The target is a probable molybdenum cofactor guanylyltransferase from Fusobacterium.

Target sequence: MSRGVLILAGGKGSRMGYCQKGELLYNNSTFLDIIIENFRDEKIYISTKKEYCTDREVQYIYDTNVEYTPFEAIFNALDRCSEETLFIIGCDMPFITREIFLKLLEYLKNYSGVILYDENNLTYPLSAIYTKKLLPILEKMREKKNYKLKDIFENKNCLKLSMKDLEISKNYFININTFEDYEKYIK

Starting minibinder sequence: MSQELALRVILLVAEAIDQKAYQTEEGLEAVKERVFEVLKENGGSDEDVEFAHNFIDVKFSNFKERDAQ

Predicted complex (target, then binder):
């Protein structure tokens, strides 16, 4: 089964641009470097608008849209990458690991996508498996101007898995997306 | 664990990696002890400590393997 990891590292807001603009440097490492190392044994794509990340063993997917959005980045990656299956993650989740990806792969079978939900029924679409089978669904959503990632997984061909049943800690999905928090602890 | 504590943990681990603490058992134990102190002083649970220590173990193993190649 062809598979890869897609890291969403583009955007203008603090969440995505935070990773691009600052690539929060502490000594010689960034959150992006931490995430890349978590998946060192996988084929890695980075979705971005700029090419000023350091030379890494990854492939870049450049987003030519005027507005970078996760929806369009995911669509473009599924359309352009050779791999049928992508684990798609945000660049602000430094604890996410390859073991989570492998666990979700165990359940993928012929589903179009696999996503986790927590005890509050919150789903994690930027820590989920997407396949090329989703492209027609994404096209329909785009036609209706629906860009909500969670709605992708409301399709009956997608599998939702309980984090509690799989004994997966919510700590894996903590994102660090506010620059204010970062400055508080750096200074 | 909170986003605040997660940030502190990540910063400690990143600093340890930059200083190549993964090359020795003493380095591994030192970062684990420091992370334990930060978590317990700031309301972290025993589960948070276990999670963070496992993260350090995996991270250090990966960097050690990378340097060996």
């Amino acid at each position: 089964m062809s598979r890869g990891v897609l890291i969403l590292a583009g955007g203008k807001g603090s969440r995505m641009g935070y990773c691009q603009k600052g690539e929060l440097l502490y000594n010689n490492s960034t959150f992006l470097d931490i995430i890349i190392e978590n998946f060192r044994d996988e084929k890695i794509y980075i979705s971005t608008k700029k090419e000023y990340c350091t030379d890494r063993e990854v492939q870049y997917i450049y987003d030519t849209n005027v507005e970078y959005t996760p929806f369009e980045a995911i669509f473009n990656a599924l359309d352009r990458c050779s791999e049928e299956t992508l684990f798609i993650i945000g660049c602000d989740m430094p604890f996410i690991t390859r073991e989570i990806f492998l666990k979700l792969l165990e359940y993928l079978k012929n589903y179009s996508g696999v996503i986790l939900y927590d005890e509050n029924n919150l789903t994690y679409p930027l820590s989920a498996i997407y396949t090329k089978k989703l492209l027609p669904i994404l096209e329909k959503m785009r036609e209706k101007k629906n860009y909500k990632l969670k709605d992708i997984f409301e399709n009956k061909n997608c599998l939702k898995l309980s984090m509690k049943d799989l004994e997966i800690s919510k700590n894996y999905f903590i994102n660090i997306n506010t620059f204010e928090d970062y400055e508080k602890y750096i200074k | 664990m909170s986003q605040e504590l997660a940030l502190r943990v990540i910063l400690l681990v990143a600093e340890a990696i930059d200083q190549k603490a993964y090359q020795t058992e003493e380095g591994l134990e030192a970062v684990k002890e420091r992370v334990f102190e930060v978590l317990k002083e700031n309301g972290g649970s025993d589960e948070d400590v276990e999670f963070a220590h496992n993260f350090i173990d995996v991270k250090f193993s990966n960097f050690k393997e990378r340097d060996a190649q």

All structures and outcomes here come from computed predictions rather than measurements.

## Variant 1

The binder's first mutations were E to R at position 4, E to I at 15 and F to L at 51. E4 had paired with target K184 and hydrogen-bonded to Y185, E15 had grazed target N27, and F51 had nestled against target F95, S169, N171 and Y172.

Predicted affinity fell sharply, and no reliable binding mode emerged. Leucine may cover that partly aromatic patch less well, though the other mutations could share the blame.

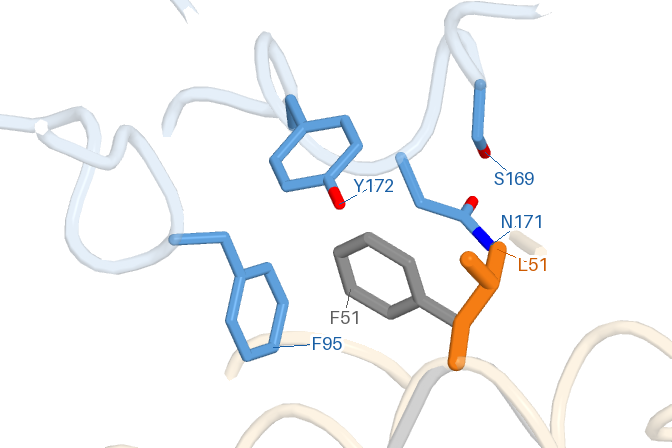
F to L at position 51, overlaid on the earlier pose, with the old side chain gray, the new one orange, and target F95, S169, N171 and Y172 blue. Here and below, any dashes link polar atoms that lie close in one sampled model; only those that persist from model to model count as bonds in the text.

## Variant 2

Next came E to D at position 4, A to L at 6 and E to D at 65. The glutamates had formed salt bridges with target K184 and R40, while A6 sat against target F95 and I174.

The set was predicted to destabilize the complex severely, leaving the binder's placement uncertain. Leucine might crowd the alanine's niche, and the shorter aspartates might miss their partners.

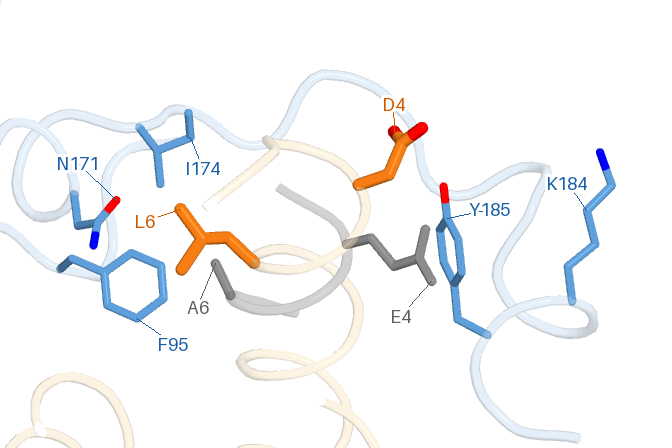
A to L at position 6 and E to D at 4, with target F95, I174, K184 and Y185.

## Variant 3

This variant combined M to F at position 1, R to L at 8 and F to D at 51. M1's backbone had hydrogen-bonded to target N171, R8 had leaned on target Y185, and F51 had covered the target's F95 patch.

The mutations were predicted to diminish binding greatly. There was no dependable structure to inspect, but putting a charge against aromatic rings is a plausible cost.

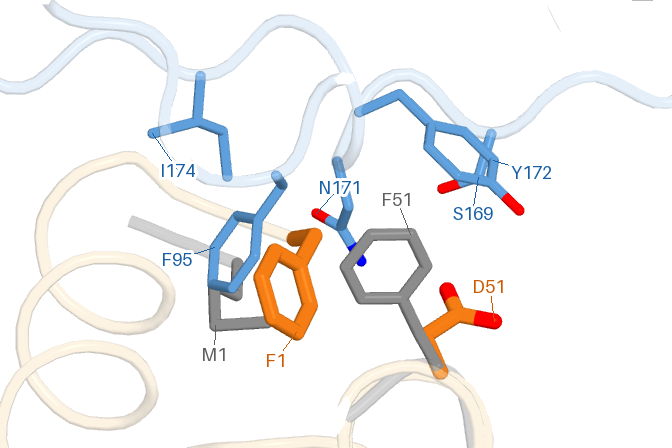
F to D at position 51 and M to F at 1, overlaid on the earlier pose near target F95, N171 and Y172.

## Variant 4

F to L at position 51 returned, with E to M at 4 and D to S at 18. The old side chains had contacted the target's F95 patch, K184 and Y185, and N28, respectively.

Predicted affinity again fell steeply, with no clear docking arrangement. Two setbacks with L51 cast suspicion on it without isolating it.

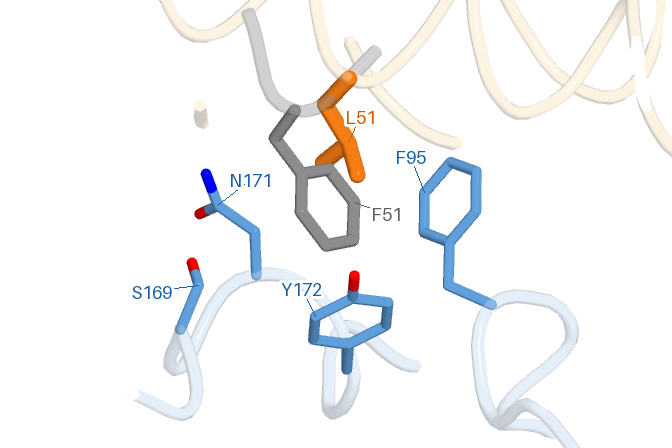
F to L at position 51, beside target F95, S169, N171 and Y172.

## Variant 5

The mutations were L to E at position 11, V to I at 13 and D to N at 18. L11 had rested on target Y26, V13 had no lasting target contact, and D18 had hydrogen-bonded to target N28.

Predicted affinity rose, and this became the running best. E11 still touched target Y26, and N18 lay against target N27. Binder L7, I10 and F55 gained contacts with target F31, I34 and T97, respectively, although A6 lost target F95 and L7 lost target D181. The benefit may have come from this resettling.

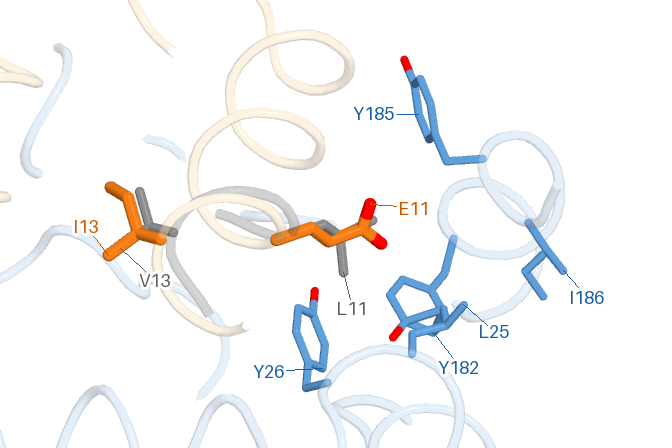
L to E at position 11 and V to I at 13, with target L25, Y26 and Y182.

## Variant 6

That design received E to W at position 4, I to M at 10 and Q to E at 69. Of these, only I10 had steadily touched the target, at I34, P94 and F95.

The combination was predicted to diminish binding. M10 kept the same neighbors, W4 found no steady partner, and binder E69 and R66 gained salt bridges to target R40 and E37. These contacts do not explain the decline.

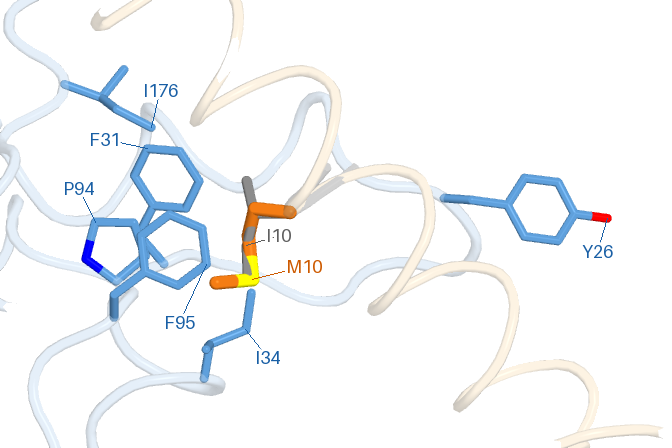
I to M at position 10, among target F31, I34, P94 and F95.

## Variant 7

Here the mutations were Q to E at position 3, I to L at 10 and E to Q at 11. Q3 had hydrogen-bonded to the backbone of target N175, I10 had touched target I34, P94 and F95, and E11 had met target Y26.

Predicted affinity held about level, so the running best stayed. E3 hydrogen-bonded to the backbone of target N177 and T178, while L10 lost target I34 and Q11 left target Y26. Gains and losses may have canceled.

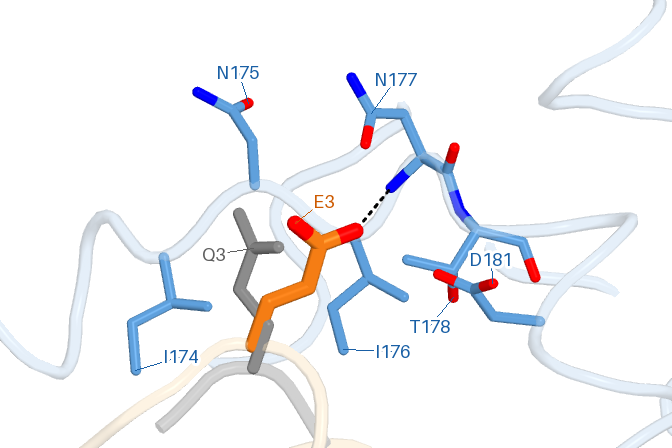
Q to E at position 3, beside target N175, N177 and T178.

## Variant 8

This variant carried L to D at position 7, R to W at 66 and Q to Y at 69. L7 had tucked against target F31, I176 and Y182, R66 had skimmed target E37 and R40, and Q69 had no regular partner.

It was predicted to destabilize the complex greatly, and the binder could not be placed reliably. The likeliest cause is the carboxylate introduced at a hydrophobic contact.

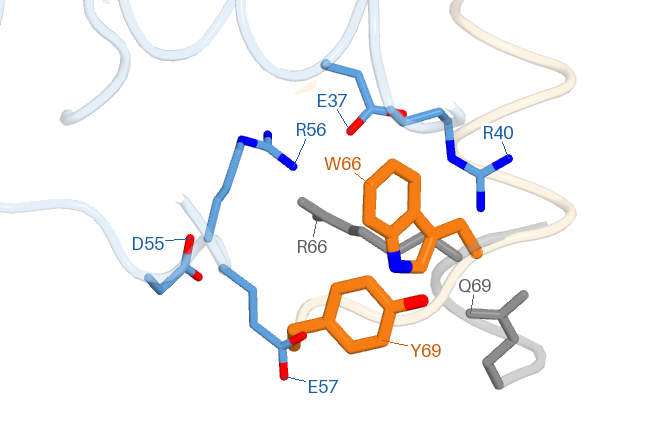
Q to Y at position 69 and R to W at 66, overlaid on the earlier pose near target E37, R40 and R56.

## Variant 9

A to L at position 6 came with M to G at 1 and R to L at 66. A6 had touched target I174, M1 had contacted target N171, and R66 had brushed target E37 and R40.

Predicted affinity plunged, leaving no trustworthy model of the complex. As in variant 2, crowding at position 6 is one possible reason.

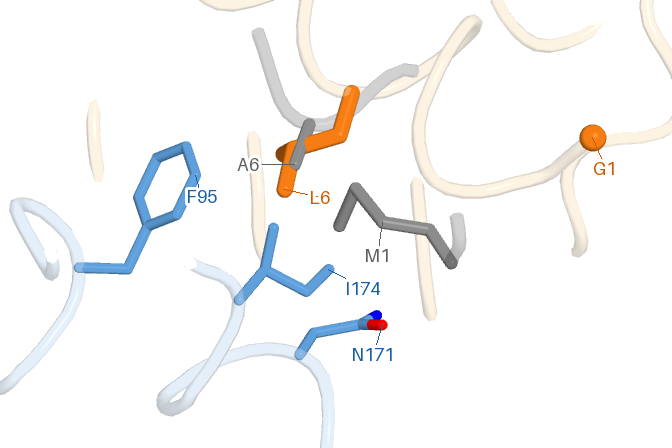
A to L at position 6 and M to G at 1, with target F95, N171 and I174.

## Variant 10

Next were Q to N at position 3, A to F at 6 and A to V at 14. Q3 had bonded to the backbone of target N175, A6 had met target I174, and A14 had only just reached target I34.

These were predicted to diminish binding sharply. F6 contacted target P94, F95 and I174 through I176, but N3 lost the hydrogen bond, V14 made only glancing contacts, and binder M1, L7 and V9 lost packing. A bulky residue at position 6 may gain contacts at its neighbors' expense.

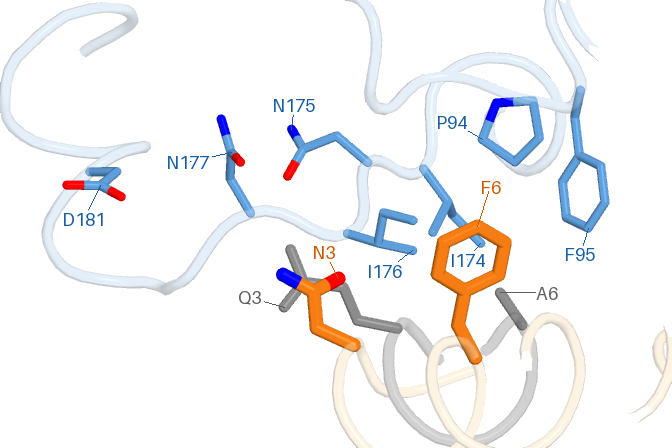
A to F at position 6 and Q to N at 3, near target P94, F95, I174 and N175.

## Variant 11

The mutations were I to T at position 10, D to V at 48 and F to W at 51. I10 and F51 had both pressed on target F95 and nearby residues, and D48 had hydrogen-bonded to target N171.

Predicted affinity fell far below that of the running best, with no convincing docked structure. Each mutation could have contributed: threonine is smaller and more polar, valine's side chain cannot hydrogen-bond, and tryptophan may be too large.

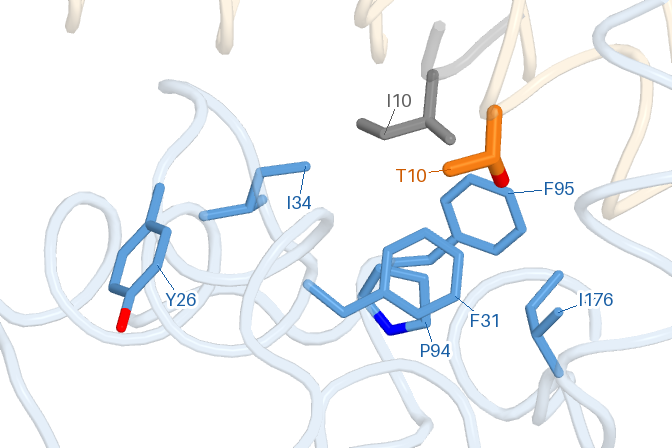
I to T at position 10, with target F31, I34, P94 and F95.

## Variant 12

This variant paired R to K at position 8 with A to I at 14. R8 by now had no steady target partner, and A14 only grazed target I34.

The pair was predicted to boost binding and was carried forward. I14 settled against target T30, F31 and I34, binder I17 gained target T30 and I34, and N18 hydrogen-bonded to target T30. Binder L7, V9 and I10 gave up some packing. Isoleucine probably filled space that alanine had left open, since K8 stayed clear of the target, but neither was tested alone.

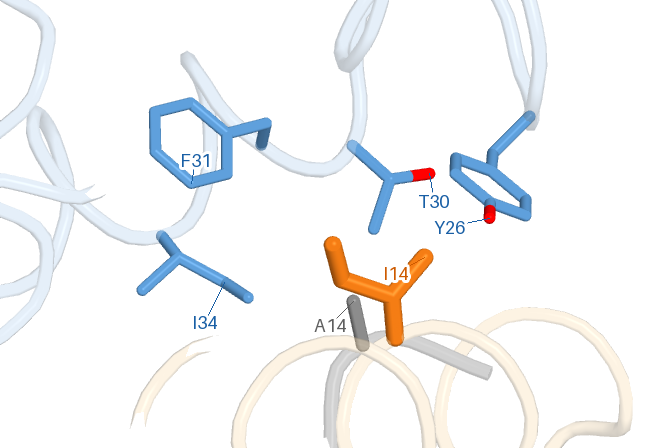
A to I at position 14, beside target T30, F31 and I34.

## Variant 13

Then came L to F at position 7, N to T at 18 and F to S at 51. L7 had lain against target Y18 and I176, N18 had bonded to target T30, and F51 had occupied its usual patch.

The trio was predicted to destabilize the complex severely, and its geometry was uncertain. Serine would leave most of the ring's footprint bare, which may be reason enough.

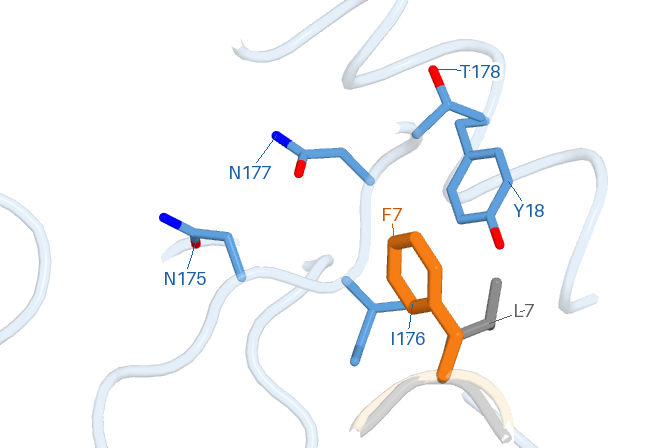
L to F at position 7, overlaid on the earlier pose near target Y18 and I176.

## Variant 14

This set was M to V at position 1, V to L at 9 and F to R at 51. M1 had contacted target N171, V9 had brushed target F95, and F51 had sat against target F95, S169, N171 and Y172.

Predicted affinity fell heavily, without a credible binding mode. Arginine is large, but its charged, flexible side chain is probably a poor substitute for a phenyl ring.

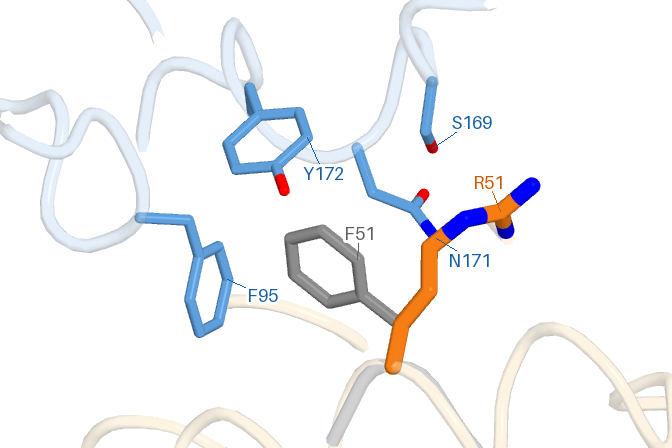
F to R at position 51, overlaid on the earlier pose near target F95 and Y172.

## Variant 15

I to M at position 10 reappeared, with K to V at 59 and K to R at 64. I10 had touched target F31, P94, F95 and I176. K59 had lain along target I34 and E37 and hydrogen-bonded to N38, while binder K64 had no steady partner.

The mutations were predicted to stabilize the complex, giving a new running best. M10 retained target F31, P94 and F95, V59 kept only target I34, and R64 remained unengaged. Binder A6 and F55 gained target F95 and T97, and N62 hydrogen-bonded to the backbone of target E37. Valine may suit its hydrophobic neighbor better than lysine did. M10 also featured in variant 6's decline, so any benefit from it may depend on context.

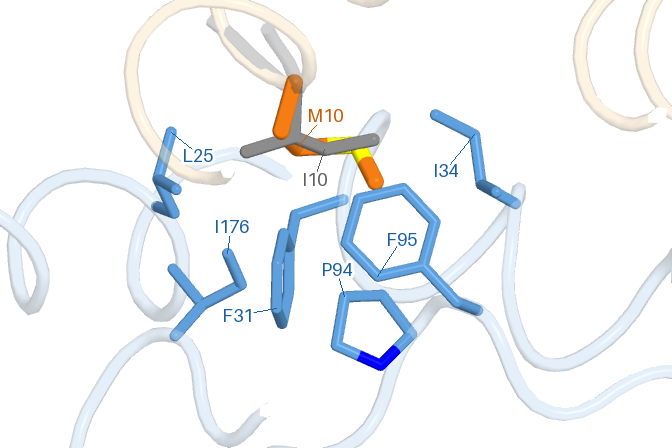
I to M at position 10, near target F31, P94, F95 and I176.

## Variant 16

The mutations were Q to E at position 3, Q to E at 19 and R to K at 64. Only Q3 had engaged the target, through N175.

Predicted affinity was essentially unchanged, and the mutations were not kept. E3 merely grazed target I174 and N175, suggesting that glutamine's hydrogen bond was dispensable here.

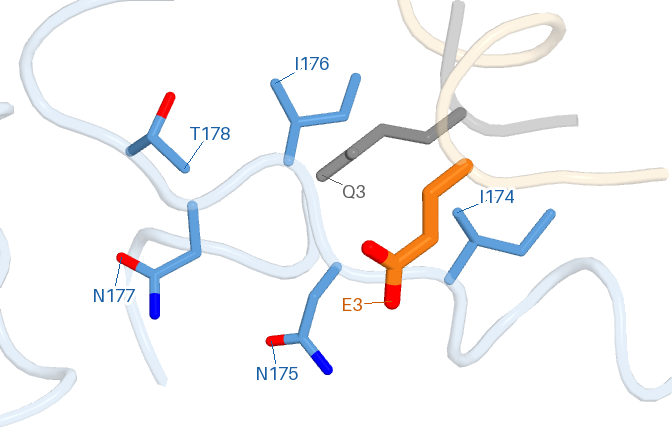
Q to E at position 3, with target I174 through T178.

## Variant 17

Q to E at position 3 was joined by I to M at 14 and T to S at 24. Q3 had bonded to target N175, I14 had rested on target L25, T30 and F31, and T24 had no lasting target contact.

Predicted binding hardly moved, leaving the running best in place. E3 again lost the hydrogen bond. M14 kept target T30 and F31 but lost L25, and binder N18 gained packing against target T30. Position 14 seems to accept more than one sizable hydrophobic residue.

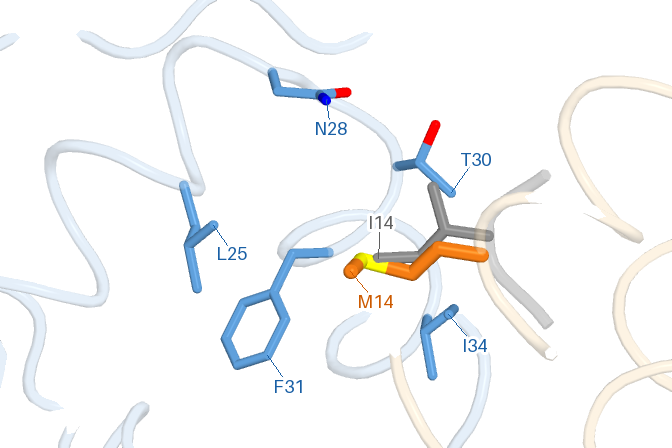
I to M at position 14, beside target L25, T30 and F31.

## Variant 18

This variant combined N to F at position 18, F to R at 63 and R to A at 66. N18 had hydrogen-bonded to target T30, F63 had covered target D33, I34 and E37, and R66 had formed a salt bridge with target D33 and touched E37.

Predicted affinity fell. F18 found no steady partner, R63 and A66 made only faint contacts, and binder V59 lost target I34. Losing both packing and polar bonds along this target helix probably explains the drop.

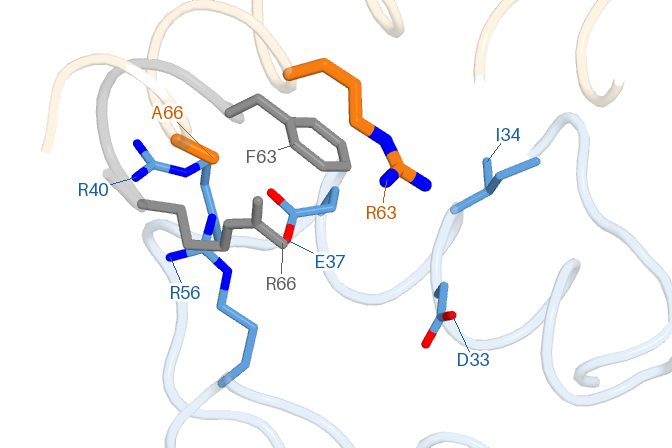
F to R at position 63 and R to A at 66, with target D33, I34, E37 and R40.

## The best design and its lessons

Variant 15 was the overall best, with a confidently modelled interface and predicted binding far stronger than at the start. It carried the mutations of variants 5, 12 and 15: K8, M10, E11, I13, I14, N18, V59 and R64.

Final sequence: MSQELALKVMELIIEAINQKAYQTEEGLEAVKERVFEVLKENGGSDEDVEFAHNFIDVVFSNFRERDAQ

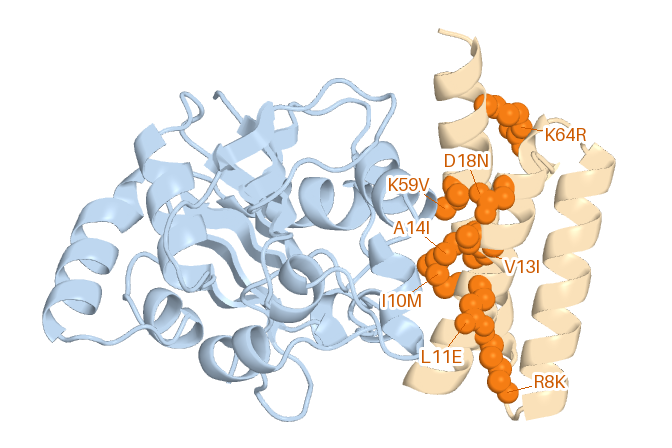
The final complex, with the target pale blue, the binder pale orange and side chains that differ from the start as orange spheres.

The predictions favor a hydrophobic face on the binder's first helix. That means a small alanine at position 6 against target F95 and I174, leucine at 7 against target L25 and I176, methionine or a similar nonpolar residue at 10 by target P94 and F95, and isoleucine or methionine at 14 over target T30 and F31.

On the third helix, they favor keeping phenylalanine at positions 51 and 55 around target F95, with V59 and F63 over target I34. Polar partners complete the modelled interface: binder N18 with target T30, D48 with target N171, and R66 with target D33. Position 3 tolerated glutamine or glutamate.

The predictions argue against bulk at position 6, against replacing F51 and, on thinner evidence, against a negative charge at 7 or removing F63 and R66 together. Every variant carried several mutations, so the recurring patterns at positions 6 and 51 are the firmest of these inferences.